# Designing a minibinder for a DUF2795 domain-containing protein

The surface this binder covers is a patch of helices flanked by loops and a C-terminal tail, on a DUF2795 domain-containing protein from Geodermatophilaceae. The structures are models, so every effect on binding is a prediction, with no measurement behind it.

Target sequence: MTDPHQSATSPGMGQGDVEHRAAIAEALGKEVWPADRETLVAKAQESNAPGRVLADLRRLPEGQRFENVQEVARALGIGTEQHRF

Starting 94-residue binder: SRYVMKKVYEKLEHWVNTDPKMDFGFIGAQNGVISVEHKKTAYLISLINGIFTIYQLKNGILTEIAKIELKSESEKEIEKVTEKIIKVIEKYIQ

Co-folded model of the target and the binder:
Amino acid sequence: MTDPHQSATSPGMGQGDVEHRAAIAEALGKEVWPADRETLVAKAQESNAPGRVLADLRRLPEGQRFENVQEVARALGIGTEQHRF
Amino acid sequence: SRYVMKKVYEKLEHWVNTDPKMDFGFIGAQNGVISVEHKKTAYLISLINGIFTIYQLKNGILTEIAKIELKSESEKEIEKVTEKIIKVIEKYIQ
Repeated sequence: MTDPHQSATSPGMGQGDVEHRAAIAEALGKEVWPADRETLVAKAQESNAPGRVLADLRRLPEGQRFENVQEVARALGIGTEQHRF
Repeated sequence: SRYVMKKVYEKLEHWVNTDPKMDFGFIGAQNGVISVEHKKTAYLISLINGIFTIYQLKNGILTEIAKIELKSESEKEIEKVTEKIIKVIEKYIQ
């Protein structure tokens, strides 16, 4: 299955999903990493992140250090779903 | 080729996770299509009959932005086409 239109409508791959991940990434920036949940929440508050982003970040597991936004998205279940061919 | 796409994905994943210009970047794959995301834009990469086609998904609009020929399945050629894919995407994220 190689149709980009079909891929764009697949779970986790539509425009709304892209924008949701983008909002989290924009709230955190590129200089916070590595970071734990509390640090990420504080950074997002400093950035005046939307309430949805703050609620998402508060769902992250305690005691884990995240190295990048891809790991955060994966932990929240909003990452890109399949990495195998 | 499934093998080629796996190798290209691995190289793009490294780029997305390590390049400073790819802040806010995500990568994934589903149904034989690689997706690279930067901010609110996704880049979709397919390989059909030896031709990589790159699409941009932005504001709900899907646009073909490049075609790149895969000339062989050698590691050198895979590296070359991956660099070309990166350069195409970099034009839009600058």

Each candidate makes two substitutions in the template, the best binder so far, and replaces it only by doing better.

## The binder's loop and neighboring strands

Do F24N and S46K help, hurt or change nothing? They are predicted to help, and this candidate becomes the template. In the binder's loop, F24 lay against target A25, E26 and G29. N24 instead hydrogen-bonds to target W33 and the backbone of A25 and G29, while touching V69. Satisfying these polar groups plausibly explains the gain, though K46, grazing target A8, may contribute.

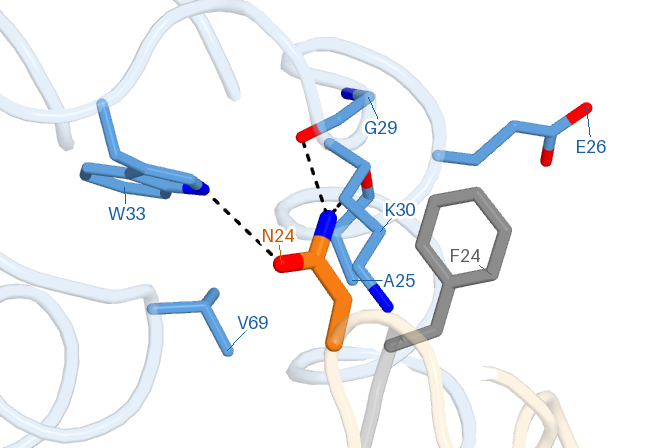
F24N near target A25, G29 and W33, with the old side chain gray, the new one orange and target residues blue. These views use one predicted model apiece and draw its polar contacts as dashes; the text goes by what most predictions agree on, which may be fewer bonds.

Do E13D and N24S make the binder stick better? No, predicted binding stays roughly where it was. Binder position 13 has no steady contact either way. S24 keeps the hydrogen bond to target G29's backbone and still touches A25, suggesting that a small polar group can suffice.

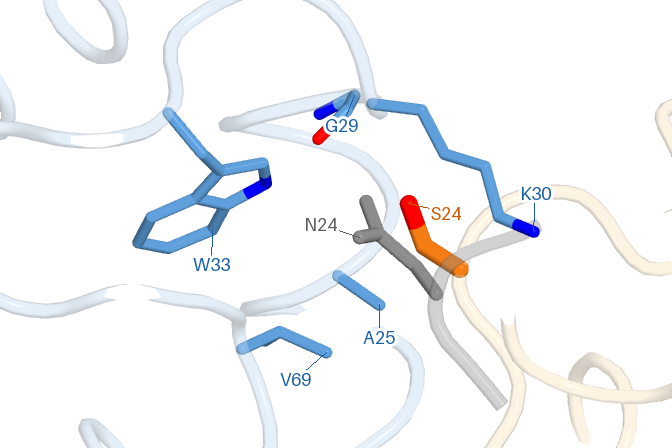
N24S near target A25, G29 and W33.

What is the likely effect of N24Y with Q30I? A predicted loss in binding. Y24 rests on target A25 and E26 without asparagine's hydrogen bonds. On the binder's first strand, I30 trades contacts with target S10 and H83 for G12, M13 and T80. Either change could be responsible.

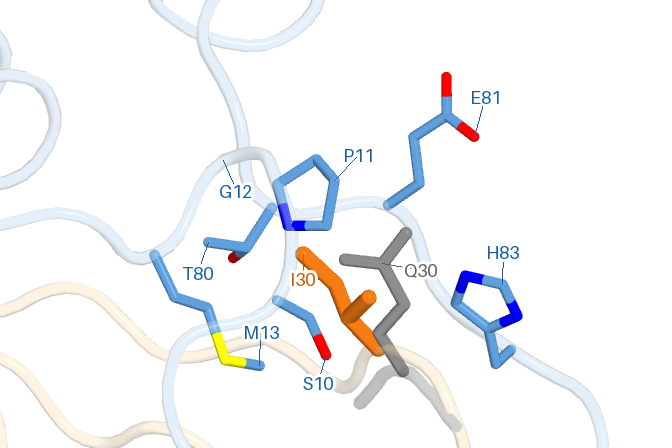
Q30I near target S10, G12, M13, T80 and H83.

What are E37M and K58L likely to do? Sharply diminish binding, the models suggest. On the binder's second strand, E37 touched target V18 and formed a salt bridge with R21. Methionine still touches R21 but cannot pair with its charge. That seems the likelier cause, since binder K58 only brushed target Q15.

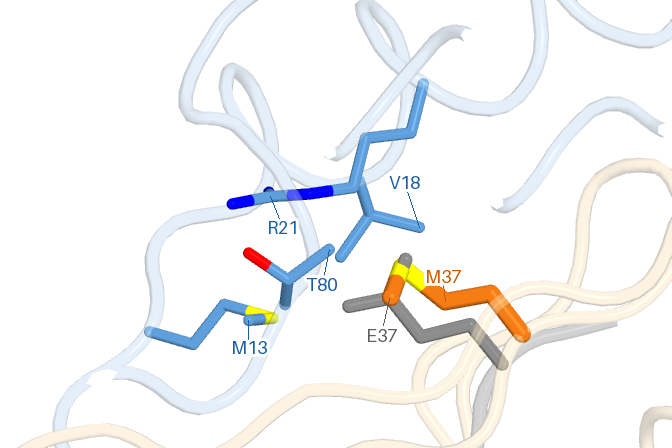
E37M near target V18 and R21.

Is the M5F, N24Y candidate a better binder than the template? No, it is predicted to be poorer. F5, in the binder's first helix, still meets target F85, but binder R2 and I34 lose that contact. Y24 again forms no hydrogen bonds, making it a suspect common to two losses.

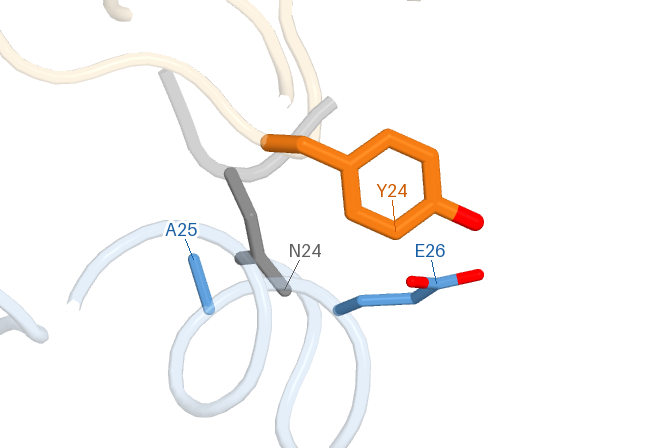
N24Y near target A25 and E26, with the old binder laid onto the new pose.

How would you rate N24V with Q30T? The pair hurts predicted binding. V24 is compact but has no polar group, and touches only target A25, so small size alone may not suffice. T30 keeps contact with target S10 but loses its hydrogen bond and the H83 contact.

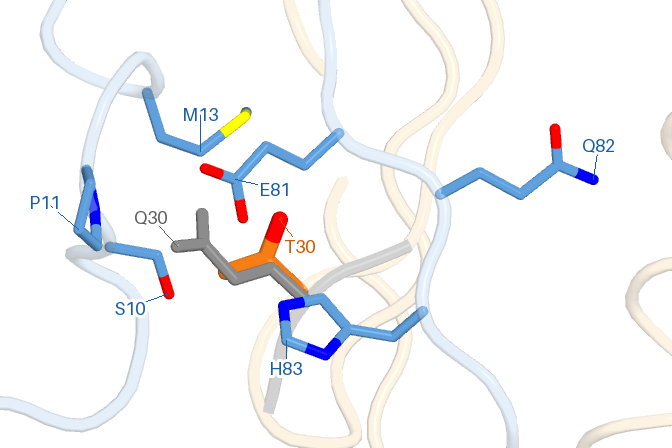
Q30T near target S10 and H83.

## The first strand and the rim

Do I27Q and L57F tighten the hold? No, the modeled binding is about the same. Binder position 27 bonds to target Q70 and T80 through its backbone, which glutamine does equally well. On the fourth strand, F57 settles against target G14 and Q15, which leucine only skimmed, while binder S35 loses target M13.

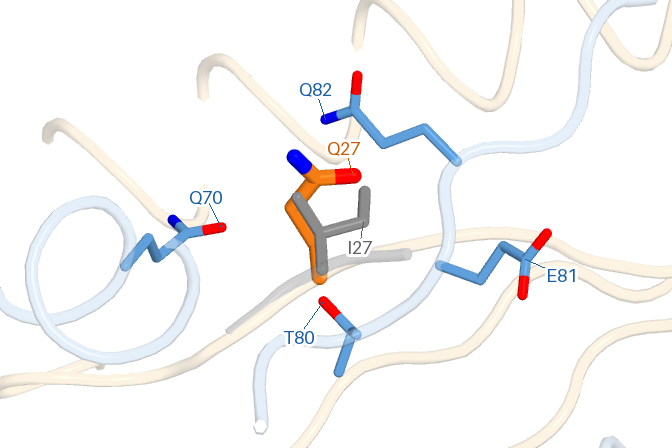
I27Q near target Q70 and T80.

What should we expect from V16T and K39R? No real change in predicted binding. Before and after, binder position 16 only grazes target Q70, and position 39 only grazes V18 and A22. Such marginal contacts probably leave little to gain or lose.

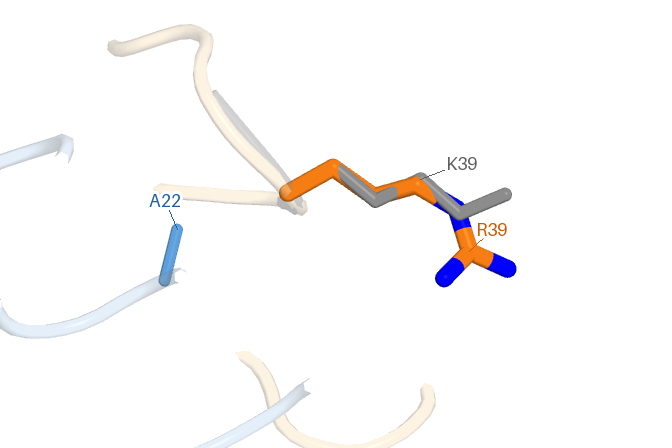
K39R near target A22.

What might D23Y and F26W do to binding? They are expected to weaken it. Y23 adds a hydrogen bond to target K30's backbone. Binder F26 sat among target R21, A25, V69, Q70 and A73; the larger tryptophan loses A25 and V69 and reaches G79. Binder I27 also loses both backbone bonds, so the bigger ring may displace the strand.

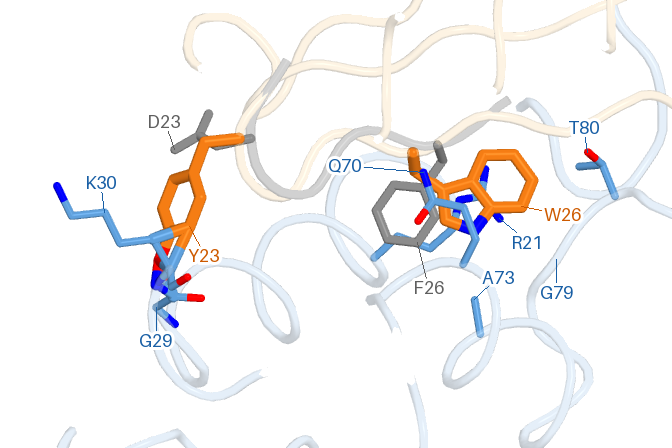
F26W and D23Y near target R21, K30, Q70, A73 and G79.

Does R2Q with E37D outdo the template? No, it is a poorer binder in the models. Q2 largely lets go of target F85. D37 keeps the salt bridge to target R21, yet binder N24 loses its hydrogen bonds. Perhaps the shorter acid shifts the binder to reach its partner, though R2Q could also matter.

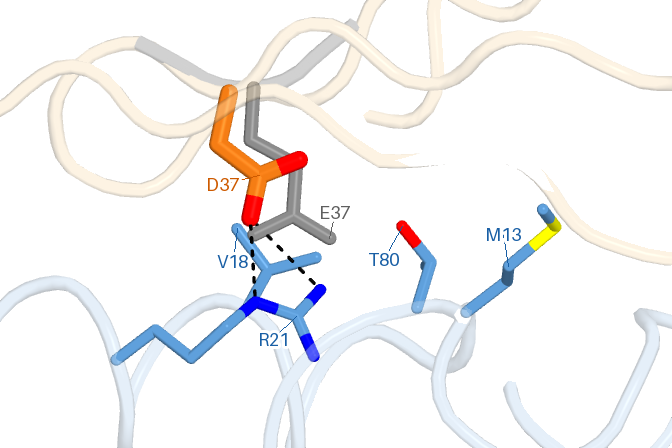
E37D near target V18 and R21.

Are N31Q and G60L helpful, harmful or neutral? Neutral, by prediction. Both lie in binder loops. Position 31 gives up faint contacts with target S10 and H83, while position 60 exchanges a backbone hydrogen bond to target Q15 for packing against it, possibly an even trade.

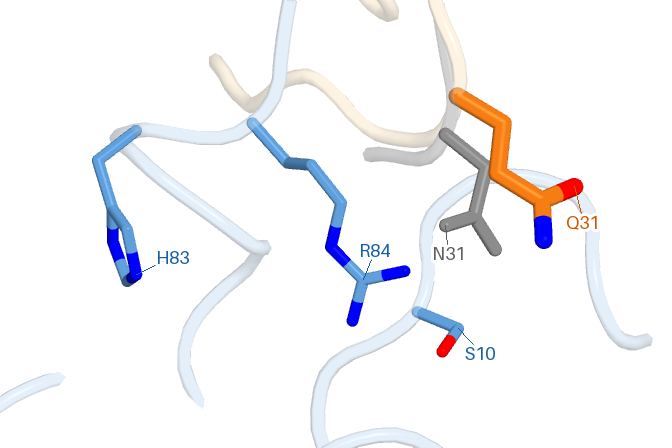
N31Q near target S10 and H83.

Do A29Q and Q30F improve the grip? No, computed binding holds about level. Q29 stays against target F85, and its backbone bond moves from target H83 to T80. F30 lies on target T9, S10 and M13, where packing may offset its lost hydrogen bond.

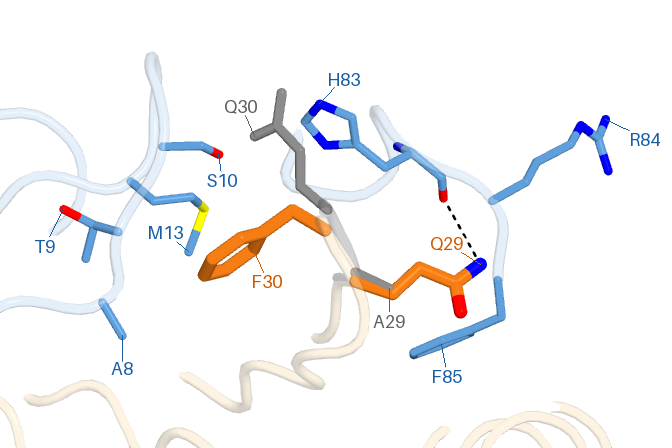
Q30F and A29Q near target T9, S10, M13, H83 and F85.

## The sheet and the first helix

What is the likely effect of E37G and L57A? A large predicted loss, with no reliable bound arrangement to inspect. Glycine removes the charge that paired with target R21 and may destabilize the strand. Alanine shortens a side chain that only skimmed the target, so position 37 is the stronger suspect.

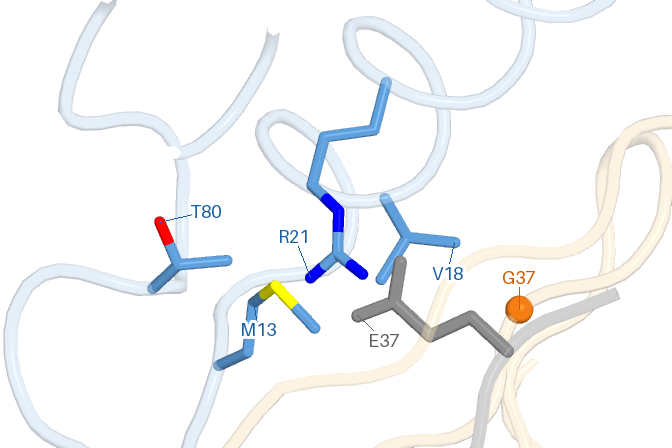
E37G near target V18 and R21.

What are Q30S and E37Y likely to do? Greatly diminish predicted binding. The binder again cannot be placed with confidence, so its new contacts are unknown. Tyrosine, like methionine and glycine, offers target R21 no negative charge, although S30 may share the blame.

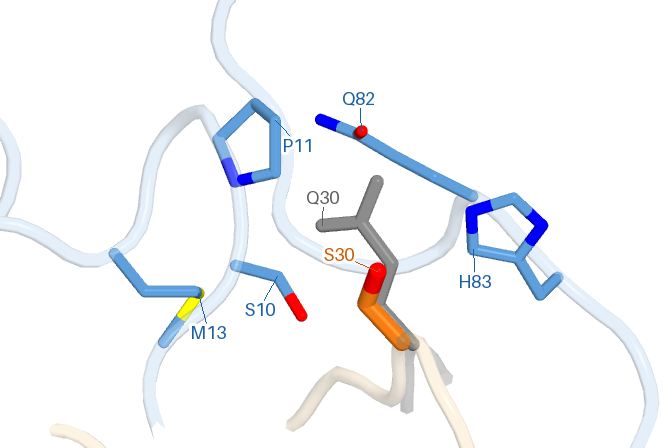
Q30S near target S10 and H83, with the variant laid onto the earlier design's pose.

Do Y9Q and D23N make a better binder? No, the prediction is for a poorer one. Binder Y9 rested against target F85, whereas glutamine merely brushes the tail. N23 gains a bond to target K30's backbone but gives up a negative charge beside that lysine. Either loss could matter.

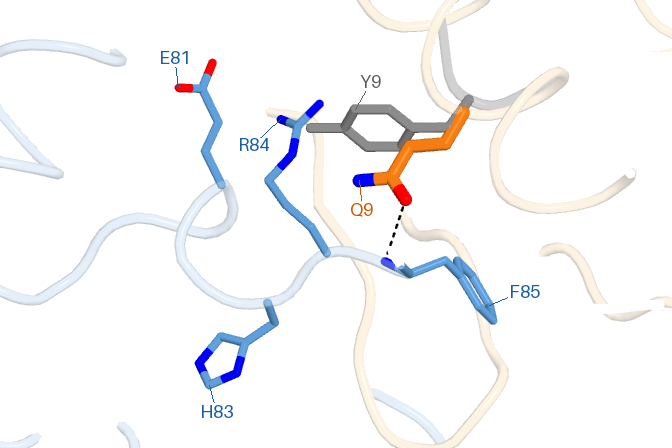
Y9Q near target H83, R84 and F85.

How would you rate H14K with Q30E? The pair helps predicted binding and joins the template. Binder position 14 has no steady contact either way. E30 touches target S10, E81 and R84, and binder I27 gains a backbone bond to target Q82. R84's positive charge may suit glutamate, but E81 brings a like charge close, so the contacts explain the gain only partly.

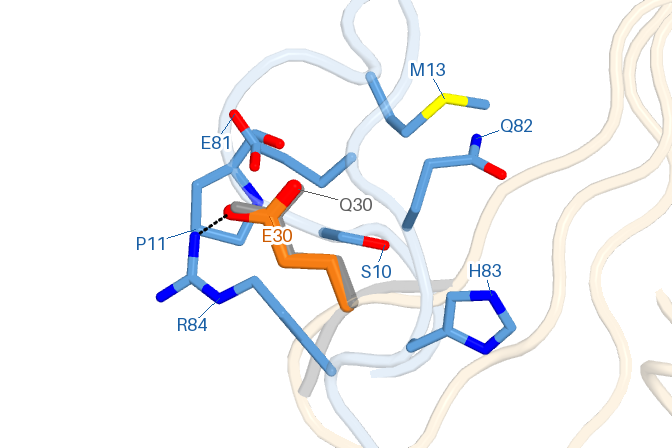
Q30E near target S10, E81 and R84.

Do I48E and L57F make the binder stick better? Yes, modeled binding improves, and both are carried forward. F57 again lies against target G14 and Q15, while position 48 makes no steady contact. Elsewhere, binder N17 meets target N68, and binder D23 forms a salt bridge with target K30. L57F brought no gain alongside I27Q, so it cannot simply take the credit.

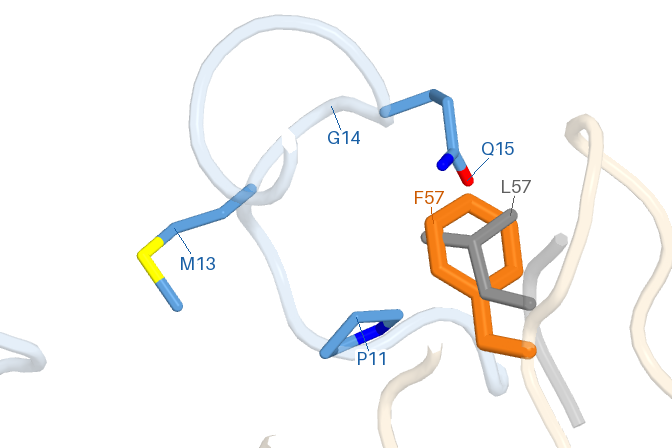
L57F near target G14 and Q15.

Is the N17D, G25V candidate better than the template? No, it is predicted to be far poorer. Binder N17 touched target N68 and hydrogen-bonded to Q70; aspartate does neither. V25 loses glycine's backbone bond to target Q70, while binder D23 and N24 lose their links to target K30 and W33. Valine may distort a loop that relies on glycine's flexibility, though the two effects cannot be separated.

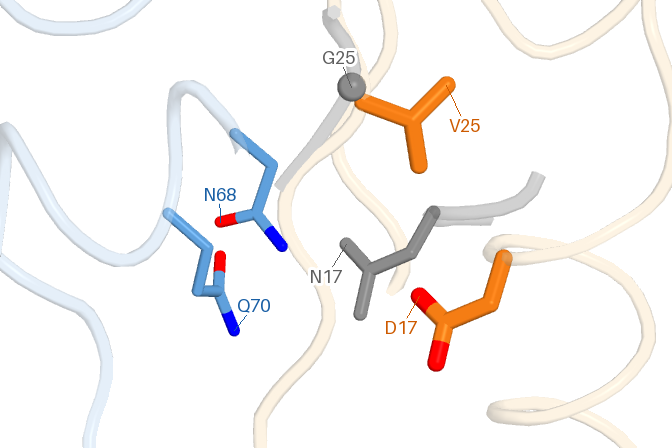
G25V and N17D near target N68 and Q70.

## The whole interface

The best design carries H14K, F24N, Q30E, S46K, I48E and L57F. It is predicted to bind far better than the starting design, with a confidently modeled interface.

Its sequence is: SRYVMKKVYEKLEKWVNTDPKMDNGFIGAENGVISVEHKKTAYLIKLENGIFTIYQFKNGILTEIAKIELKSESEKEIEKVTEKIIKVIEKYIQ

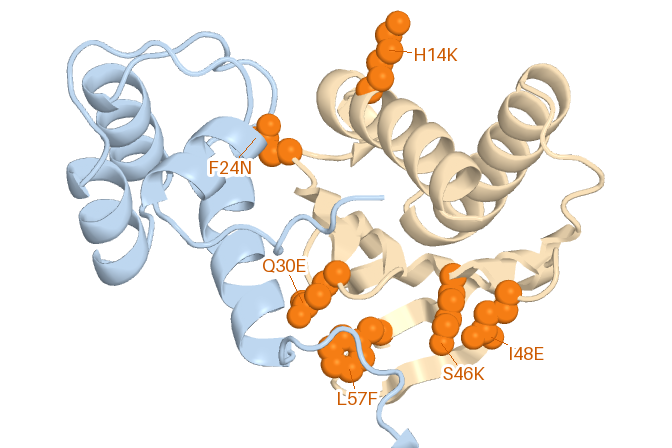
The final complex, with the target pale blue, the binder pale orange and side chains that differ from the start as orange spheres.

Because substitutions came in pairs, individual preferences remain inferences. The predictions favor glutamate at binder position 37, facing target R21: every uncharged replacement accompanies a large loss, and aspartate a smaller one. They favor a small polar side chain at 24, asparagine or serine, that can bond to target G29's backbone. Around it, they favor binder D23 beside target K30, phenylalanine at 26 against target A25, V69 and A73, and binder N17 and G25 bonding to target Q70.

At the target's tail, binder R2, M5, K6 and Y9 gather around F85, with an aromatic ring preferred at 9, while binder A29 pairs with the target backbone. Glutamate at 30 and phenylalanine at 57 belong to the best design, though neither is shown to help alone. The models argue against removing the charge at 37, placing valine or bulky rings at 24, enlarging F26, or changing N17 and G25 together.